# Reshaping a minibinder against a phage tail protein

Our target was a phage tail protein.

Target sequence: MTMDILKGLLLINGVDVFVDYGAFLAEEKAGDTKNYSALLKPPSAKPHTAVSFREKDGEKLPDALLPAWEARDVTLQFAIIAADRAQFLSRYSSFLKFLKAGNKGWLTINPPELGRSYRMYYKDCTDYTQLTDFGGEVIAKFSVKFREPVPSL

Starting binder sequence: MRIVTREEVEEFLRKRGIDMDDLVESVRRAFREGRLSRIGVFDSISKYLKENPDKYPGVKEQDDDIQWGIISYVILRLQ

Here is the predicted structure of the unmutated complex.
Amino acid sequence: MTMDILKGLLLINGVDVFVDYGAFLAEEKAGDTKNYSALLKPPSAKPHTAVSFREKDGEKLPDALLPAWEARDVTLQFAIIAADRAQFLSRYSSFLKFLKAGNKGWLTINPPELGRSYRMYYKDCTDYTQLTDFGGEVIAKFSVKFREPVPSL
Amino acid sequence: MRIVTREEVEEFLRKRGIDMDDLVESVRRAFREGRLSRIGVFDSISKYLKENPDKYPGVKEQDDDIQWGIISYVILRLQ
Repeated sequence: MTMDILKGLLLINGVDVFVDYGAFLAEEKAGDTKNYSALLKPPSAKPHTAVSFREKDGEKLPDALLPAWEARDVTLQFAIIAADRAQFLSRYSSFLKFLKAGNKGWLTINPPELGRSYRMYYKDCTDYTQLTDFGGEVIAKFSVKFREPVPSL
Repeated sequence: MRIVTREEVEEFLRKRGIDMDDLVESVRRAFREGRLSRIGVFDSISKYLKENPDKYPGVKEQDDDIQWGIISYVILRLQ
């Protein structure tokens, strides 16, 4: 019996990226949890407007503060598996094109187990490393940086 | 980090008395039974190997290249 352990773990714009591209979230080092932490890390608060008078200690703020979140960059670690080198190159190229195109550039990143979605756009891909050479079978990993301009909690 | 071949992973496991098919089936069973998380599959397999040193001697002491090779080979076989 074959179990599809990697299926259904990540949807981007409604697409199961493992089914379509052989892609899944992987860690930079064995035992890391940095993908999960990157998604769940709270955004920074915007600085409040404050006035400082030379003659007075500290700063003066309005009675009502209007807090807001900063935009944030999120880097996720991906891996792609493929049965051979040709399939790998096709999957890798197609996945990056999919991330760049999005839906008018937008990506709804939905890891179902987290119970939430993130609205982001593609910024960069770095740190490509091919991990195995198993008679044509390929697994490689790479980092993708996204930006979430309006963070959700 | 260098590419670790199938032969290198198989030889590493053989020298330590670890059968690759048994390792893969044990990991598959652990996922099936809900004992391993499907989020962070690399993490889950790495933790499983480290928590069972009697079954997988010497694995957690290896450098990143060999550890990633073993885990990658297991992942390729799970599908």

Every structure and outcome here was computed, and none was measured in an assay.

## Step 1: V4I

We began with V4I, on the binder's first strand, where valine brushed target residues L131 to F134. The design came out ahead in the prediction, so I4 stayed. Isoleucine only grazed the target's L131, which leaves the gain unexplained.

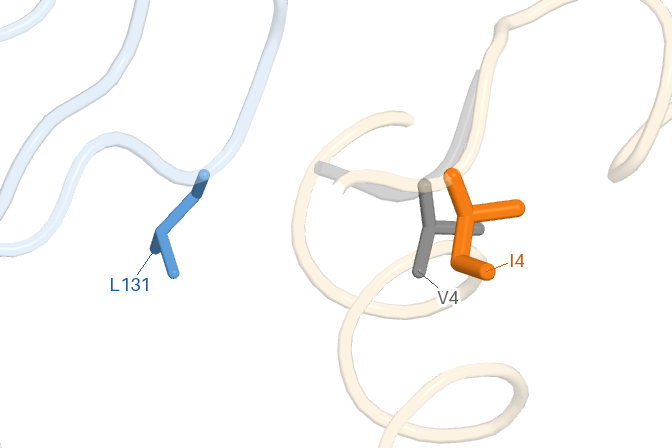
V4I beside target L131, with the old side chain gray, the new one orange and the target blue. The close-ups each come from a single predicted structure, whose polar contacts are dashed; the text goes by what most predictions agree on, which may be fewer bonds.

## Step 2: S37P/K50A

Next came a loop serine and a lysine in helix 3, neither in lasting contact with the target. Predicted binding was unchanged, and we kept neither change. Proline and alanine stayed clear of the target too.

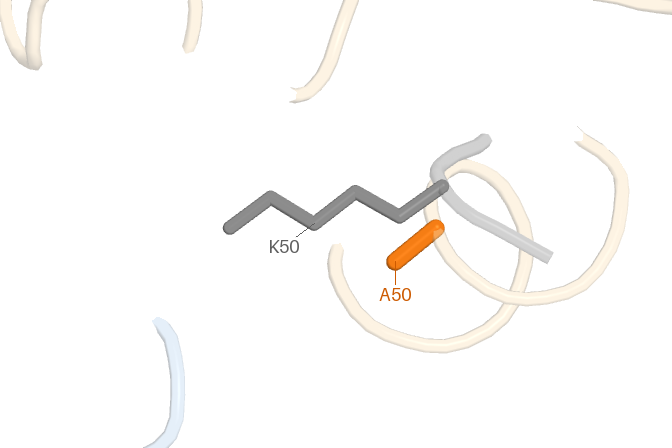
K50A, with no target residue near enough to draw.

## Step 3: V41I/D64N/L78Q

The binder's V41 rested on target L6, its L78 on target I5, and D64 was free. The result was a poorer predicted binder. I41 reached target I5, L6 and F24, and N64 met K29, but Q78 left I5. Losing that hydrophobic contact may have hurt, though we cannot separate the changes.

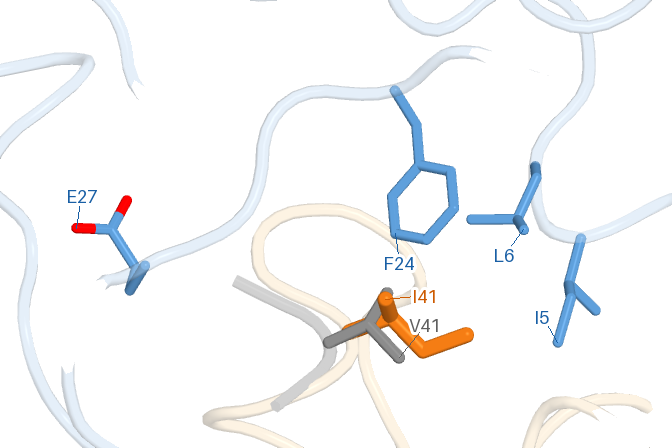
V41I with target I5, L6, F24 and E27.

## Step 4: I39S/D43E/Q79R

Here the binder's I39 lay against target Y36 and E113, D43 against E27 and G31, and Q79 against I81. Predicted binding was reduced. S39 hydrogen-bonded to target Y36 and E113, E43 met T33, and R79 formed a salt bridge with E137. But the binder moved, and its F42 lost target L131 and I139. Perhaps polar gains could not repay hydrophobic losses.

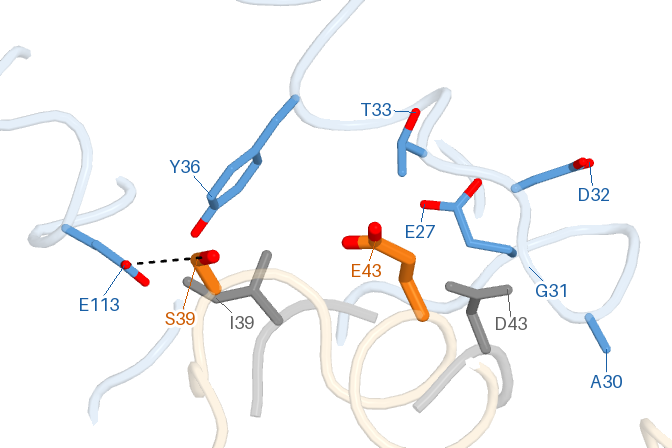
I39S and D43E among target E27, T33, Y36 and E113.

## Step 5: L76N

In helix 4, L76 nestled against target I81, E137 and I139. Its replacement came out behind in the prediction. Asparagine held I81 and E137 but lost I139, and a polar amide probably suited those isoleucines poorly.

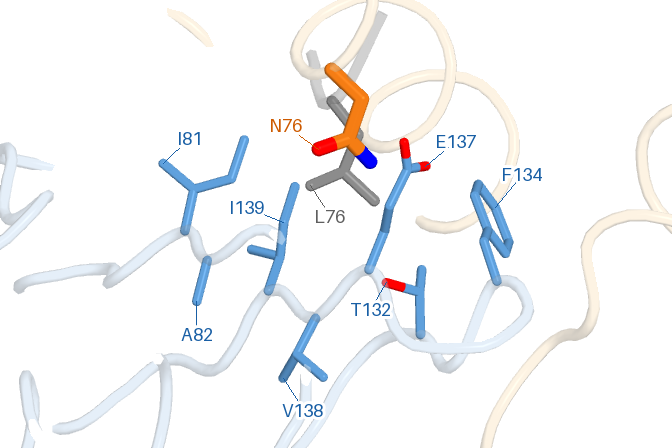
L76N near target I81, F134, E137 and I139.

## Step 6: I39F/S72M

The binder's I39 touched target Y36 and E113, while S72, in helix 4, skimmed L131, T132 and I139. This pair gave a better predicted binder and was carried forward. F39 lay against target L9 and E113, and M72 reached F24 and I139. The binder also resettled, its I4 making backbone hydrogen bonds with target L131 and D133, as paired strands do. Larger hydrophobic side chains and that pairing may both have helped.

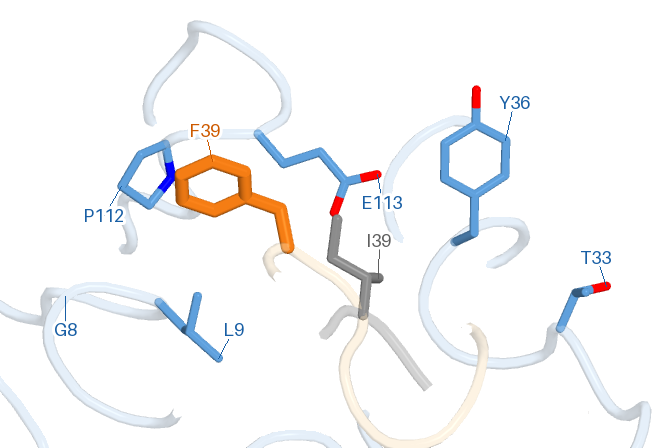
I39F with target L9, T33, Y36 and E113.

## Step 7: P53R

P53 sat in a binder loop, without a lasting hold on the target. The variant was inferior by the score to the best design so far. Arginine found no partner either, so the contacts do not explain the drop.

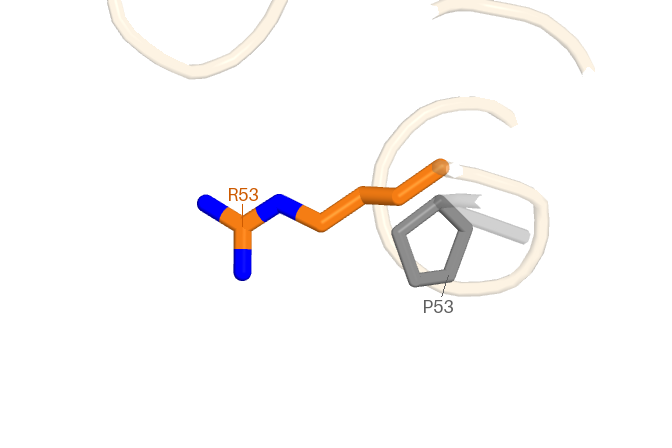
P53R, with no target residue within drawing range.

## Step 8: R32E/Y48F/P53R

Now the same change came with others in helices 2 and 3, all at positions that did not engage the target. The prediction came out about level, and none was kept. Of the new residues only E32 made contact, with target M3, possibly offsetting P53R.

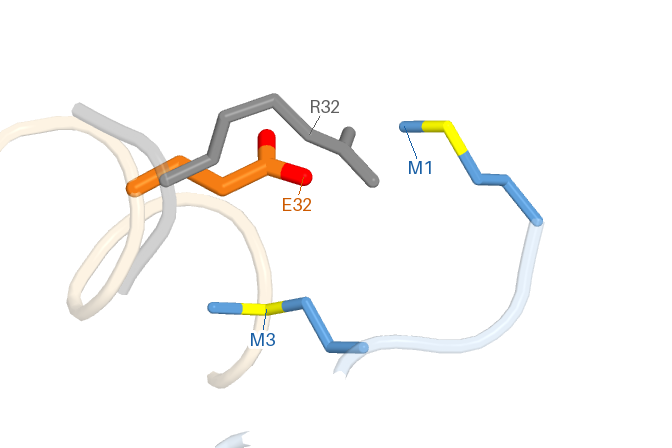
R32E beside target M1 and M3.

## Step 9: R38F/D64Y/I71F

The binder's R38 hydrogen-bonded to the backbone of target D4 and K7 and leaned on I5 and L9. D64 formed a salt bridge with target K29, and I71 touched A30. Predicted binding was greatly reduced, and the binder could not be placed reliably. Lost polar bonds or crowding by the rings could be responsible.

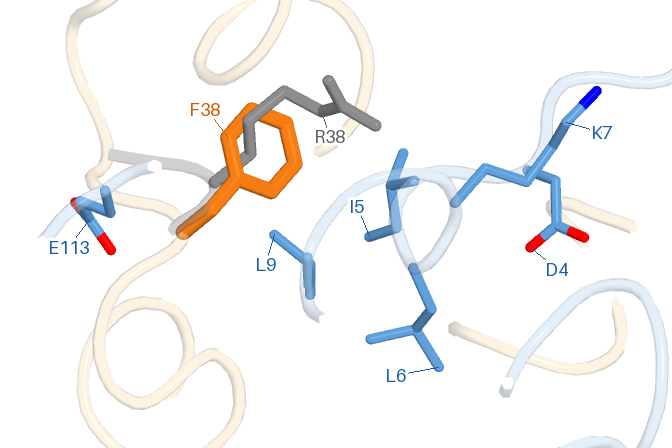
R38F with target D4, I5, K7, L9 and E113.

## Step 10: L76A

We returned to the binder's L76, now against target I81, F134 and E137. The design came out far behind in the prediction. Alanine merely grazed I81, suggesting that this version of the binder depended on leucine to cover that patch.

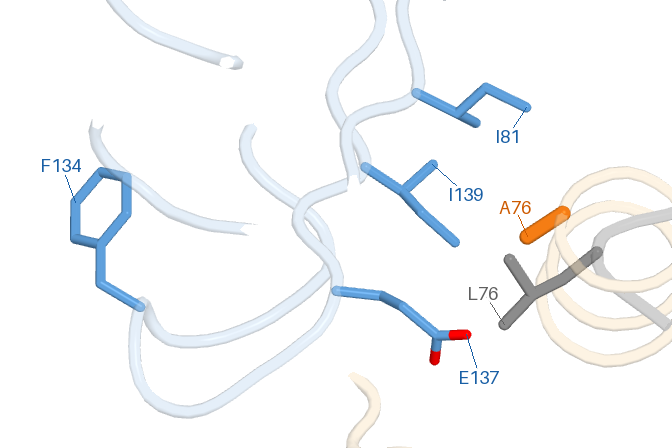
L76A facing target I81, F134, E137 and I139.

## Step 11: R6Q/S37P/G40M

R6, in helix 1, made a backbone hydrogen bond with target D133 and touched F134. In the loop before helix 3, S37 was free and G40 just brushed target E113. Predicted binding improved, and we kept the set. Q6 preserved arginine's contacts, P37 made none, and M40 spread over target L25, N35 and Y36. That added coverage is a plausible reason, although G40M was never tried alone.

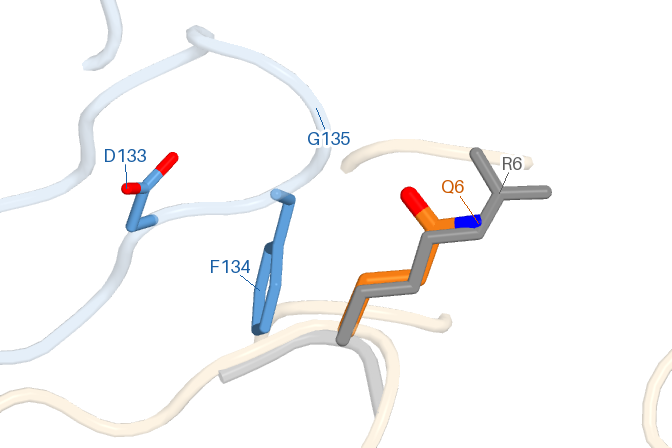
R6Q beside target D133, F134 and G135.

## Step 12: D43V/W68K

The binder's D43 touched target Y36 and sat near the like-charged E27. W68, in helix 4, hydrogen-bonded to the backbone of target E27 and covered L131, T132, I139 and K141. This was a poorer predicted binder. V43 met target E27 and T33, while K68 made only a hydrogen bond to the backbone of E28. Losing the broad ring probably outweighed any relief from charge repulsion.

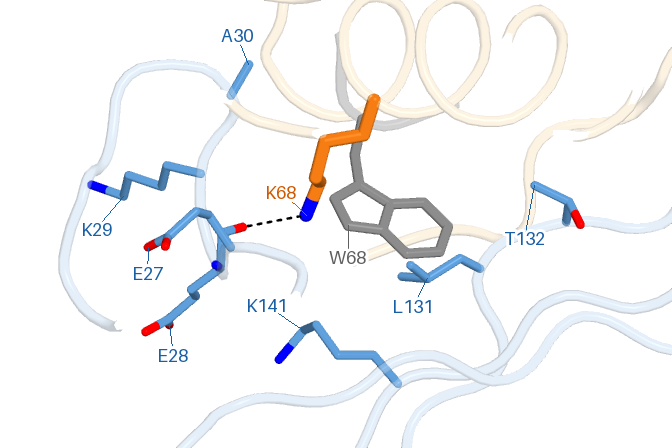
W68K among target E27, E28, L131, T132 and K141.

## Step 13: K60M/L76A

K60, in a binder loop, had no regular partner, and L76 still lay against target I81, F134 and E137. The pair was superior by the score and was retained. M60 brushed target A30, and A76 lightly touched I81, E137 and I139. Meanwhile the binder's R38 gained a salt bridge and a backbone hydrogen bond with target E113.

Remember that L76A alone had fared very badly. Either K60M or the changes from step 11 may have made leucine dispensable, so alanine itself need not have helped.

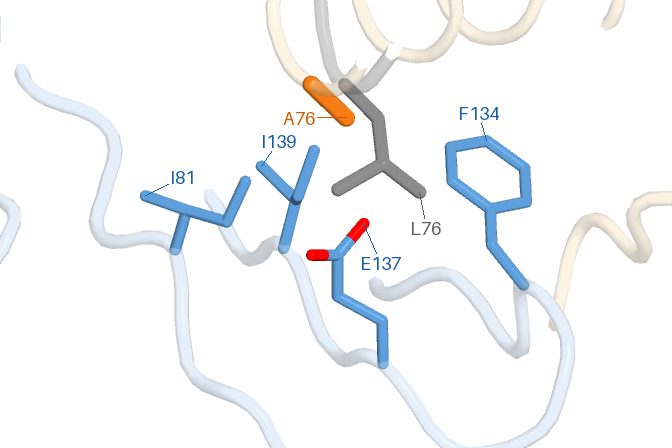
L76A with target I81, F134, E137 and I139.

## Step 14: K47A

K47, in helix 3, made no persistent contact with the target. Predicted binding was essentially unchanged, and lysine stayed. Alanine made none either, as expected for a position outside the interface.

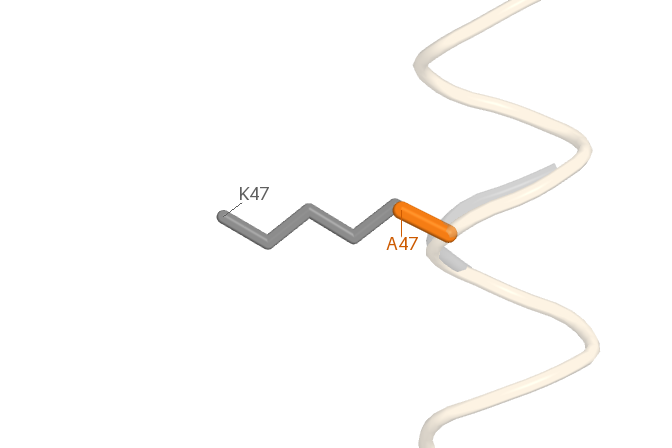
K47A, with no target residue close enough to show.

## Step 15: I75N

I75, in helix 4, rested against target L6 and F24. The variant proved inferior by the score. Asparagine kept F24 but lost L6, and this oily surface probably favors a hydrocarbon side chain over an amide.

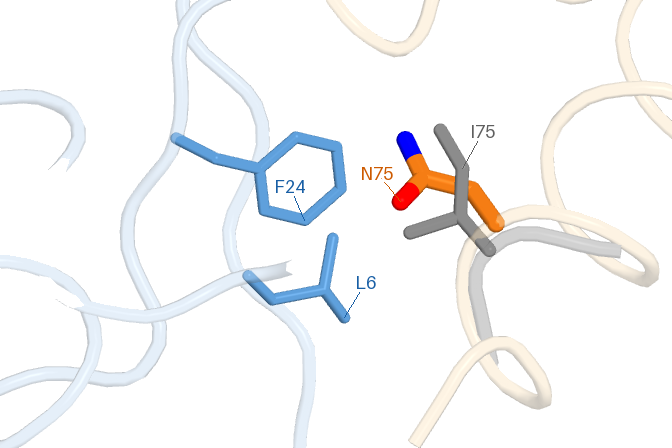
I75N against target L6 and F24.

## Step 16: M1G/M20F/R32E

The binder's M1 lay along target Y128, T129 and L131. In helix 2, M20 was free and R32 skimmed target T2, M3 and I5. The design tied, roughly, with the best design so far in the prediction and was set aside. G1 lost its contacts, F20 made none, and E32 touched target M3 and hydrogen-bonded to its backbone. Loss and gain may have cancelled.

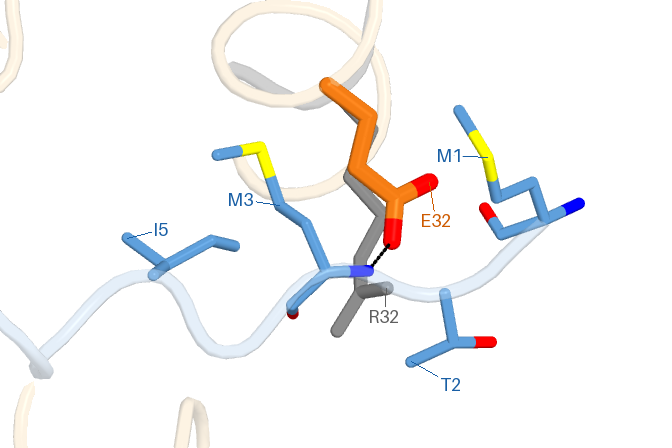
R32E near target M1, T2, M3 and I5.

## Step 17: R2S/F42V

R2, on the binder's strand, grazed target Q130 and L131, while F42, in helix 3, lay across A26, E27, K29 and A30. The result was a much poorer predicted binder. S2 still brushed target L131, but V42 reached only A26. The missing ring is the likelier cause, though it was not tested separately.

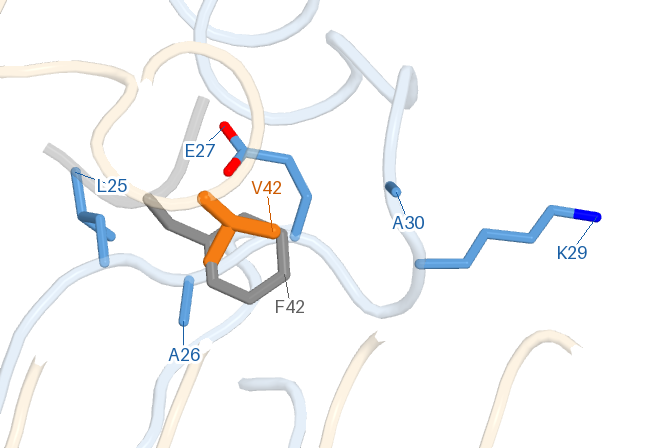
F42V beside target L25 to A30.

## What the predictions favored

The best design overall came from step 13 and carried V4I, R6Q, S37P, I39F, G40M, K60M, S72M and L76A. It was a far better predicted binder than the start, with a confidently modelled interface.

Final sequence: MRIITQEEVEEFLRKRGIDMDDLVESVRRAFREGRLPRFMVFDSISKYLKENPDKYPGVMEQDDDIQWGIIMYVIARLQ

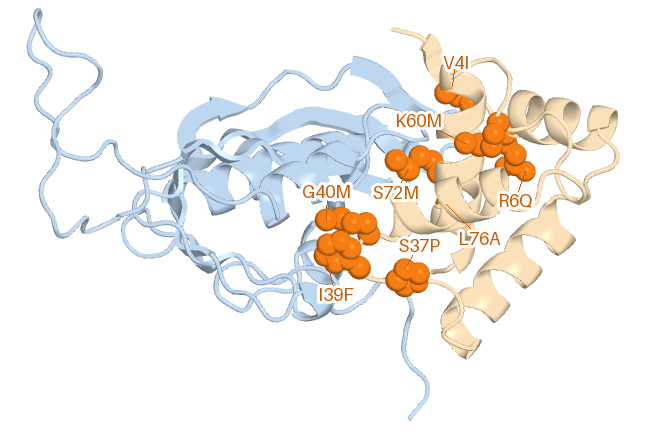
The final complex, with the target pale blue, the binder pale orange and the side chains that differ from the start as orange spheres.

So what did this target want? The predictions favored broad hydrophobic coverage. That meant aromatic rings at binder positions 42 and 68, over the target's A26 to A30 stretch and its T132, I139 and K141. It meant large nonpolar side chains at 39 and 40, around target Y36, and at 72 and 75, around F24. Only position 75 among these was tested alone.

The favored designs also had polar anchors: backbone pairing of the binder's I4 and Q6 with target L131 and D133, R38 bonding to the target's N-terminal backbone and E113, and D64 opposite K29.

The predictions argued against shrinking those rings, swapping those charged anchors for aromatics, or placing amides against the hydrophobic patches at binder positions 75, 76 and possibly 78. They accepted alanine at 76 only alongside other changes, so a position's needs had to be judged in the design around it.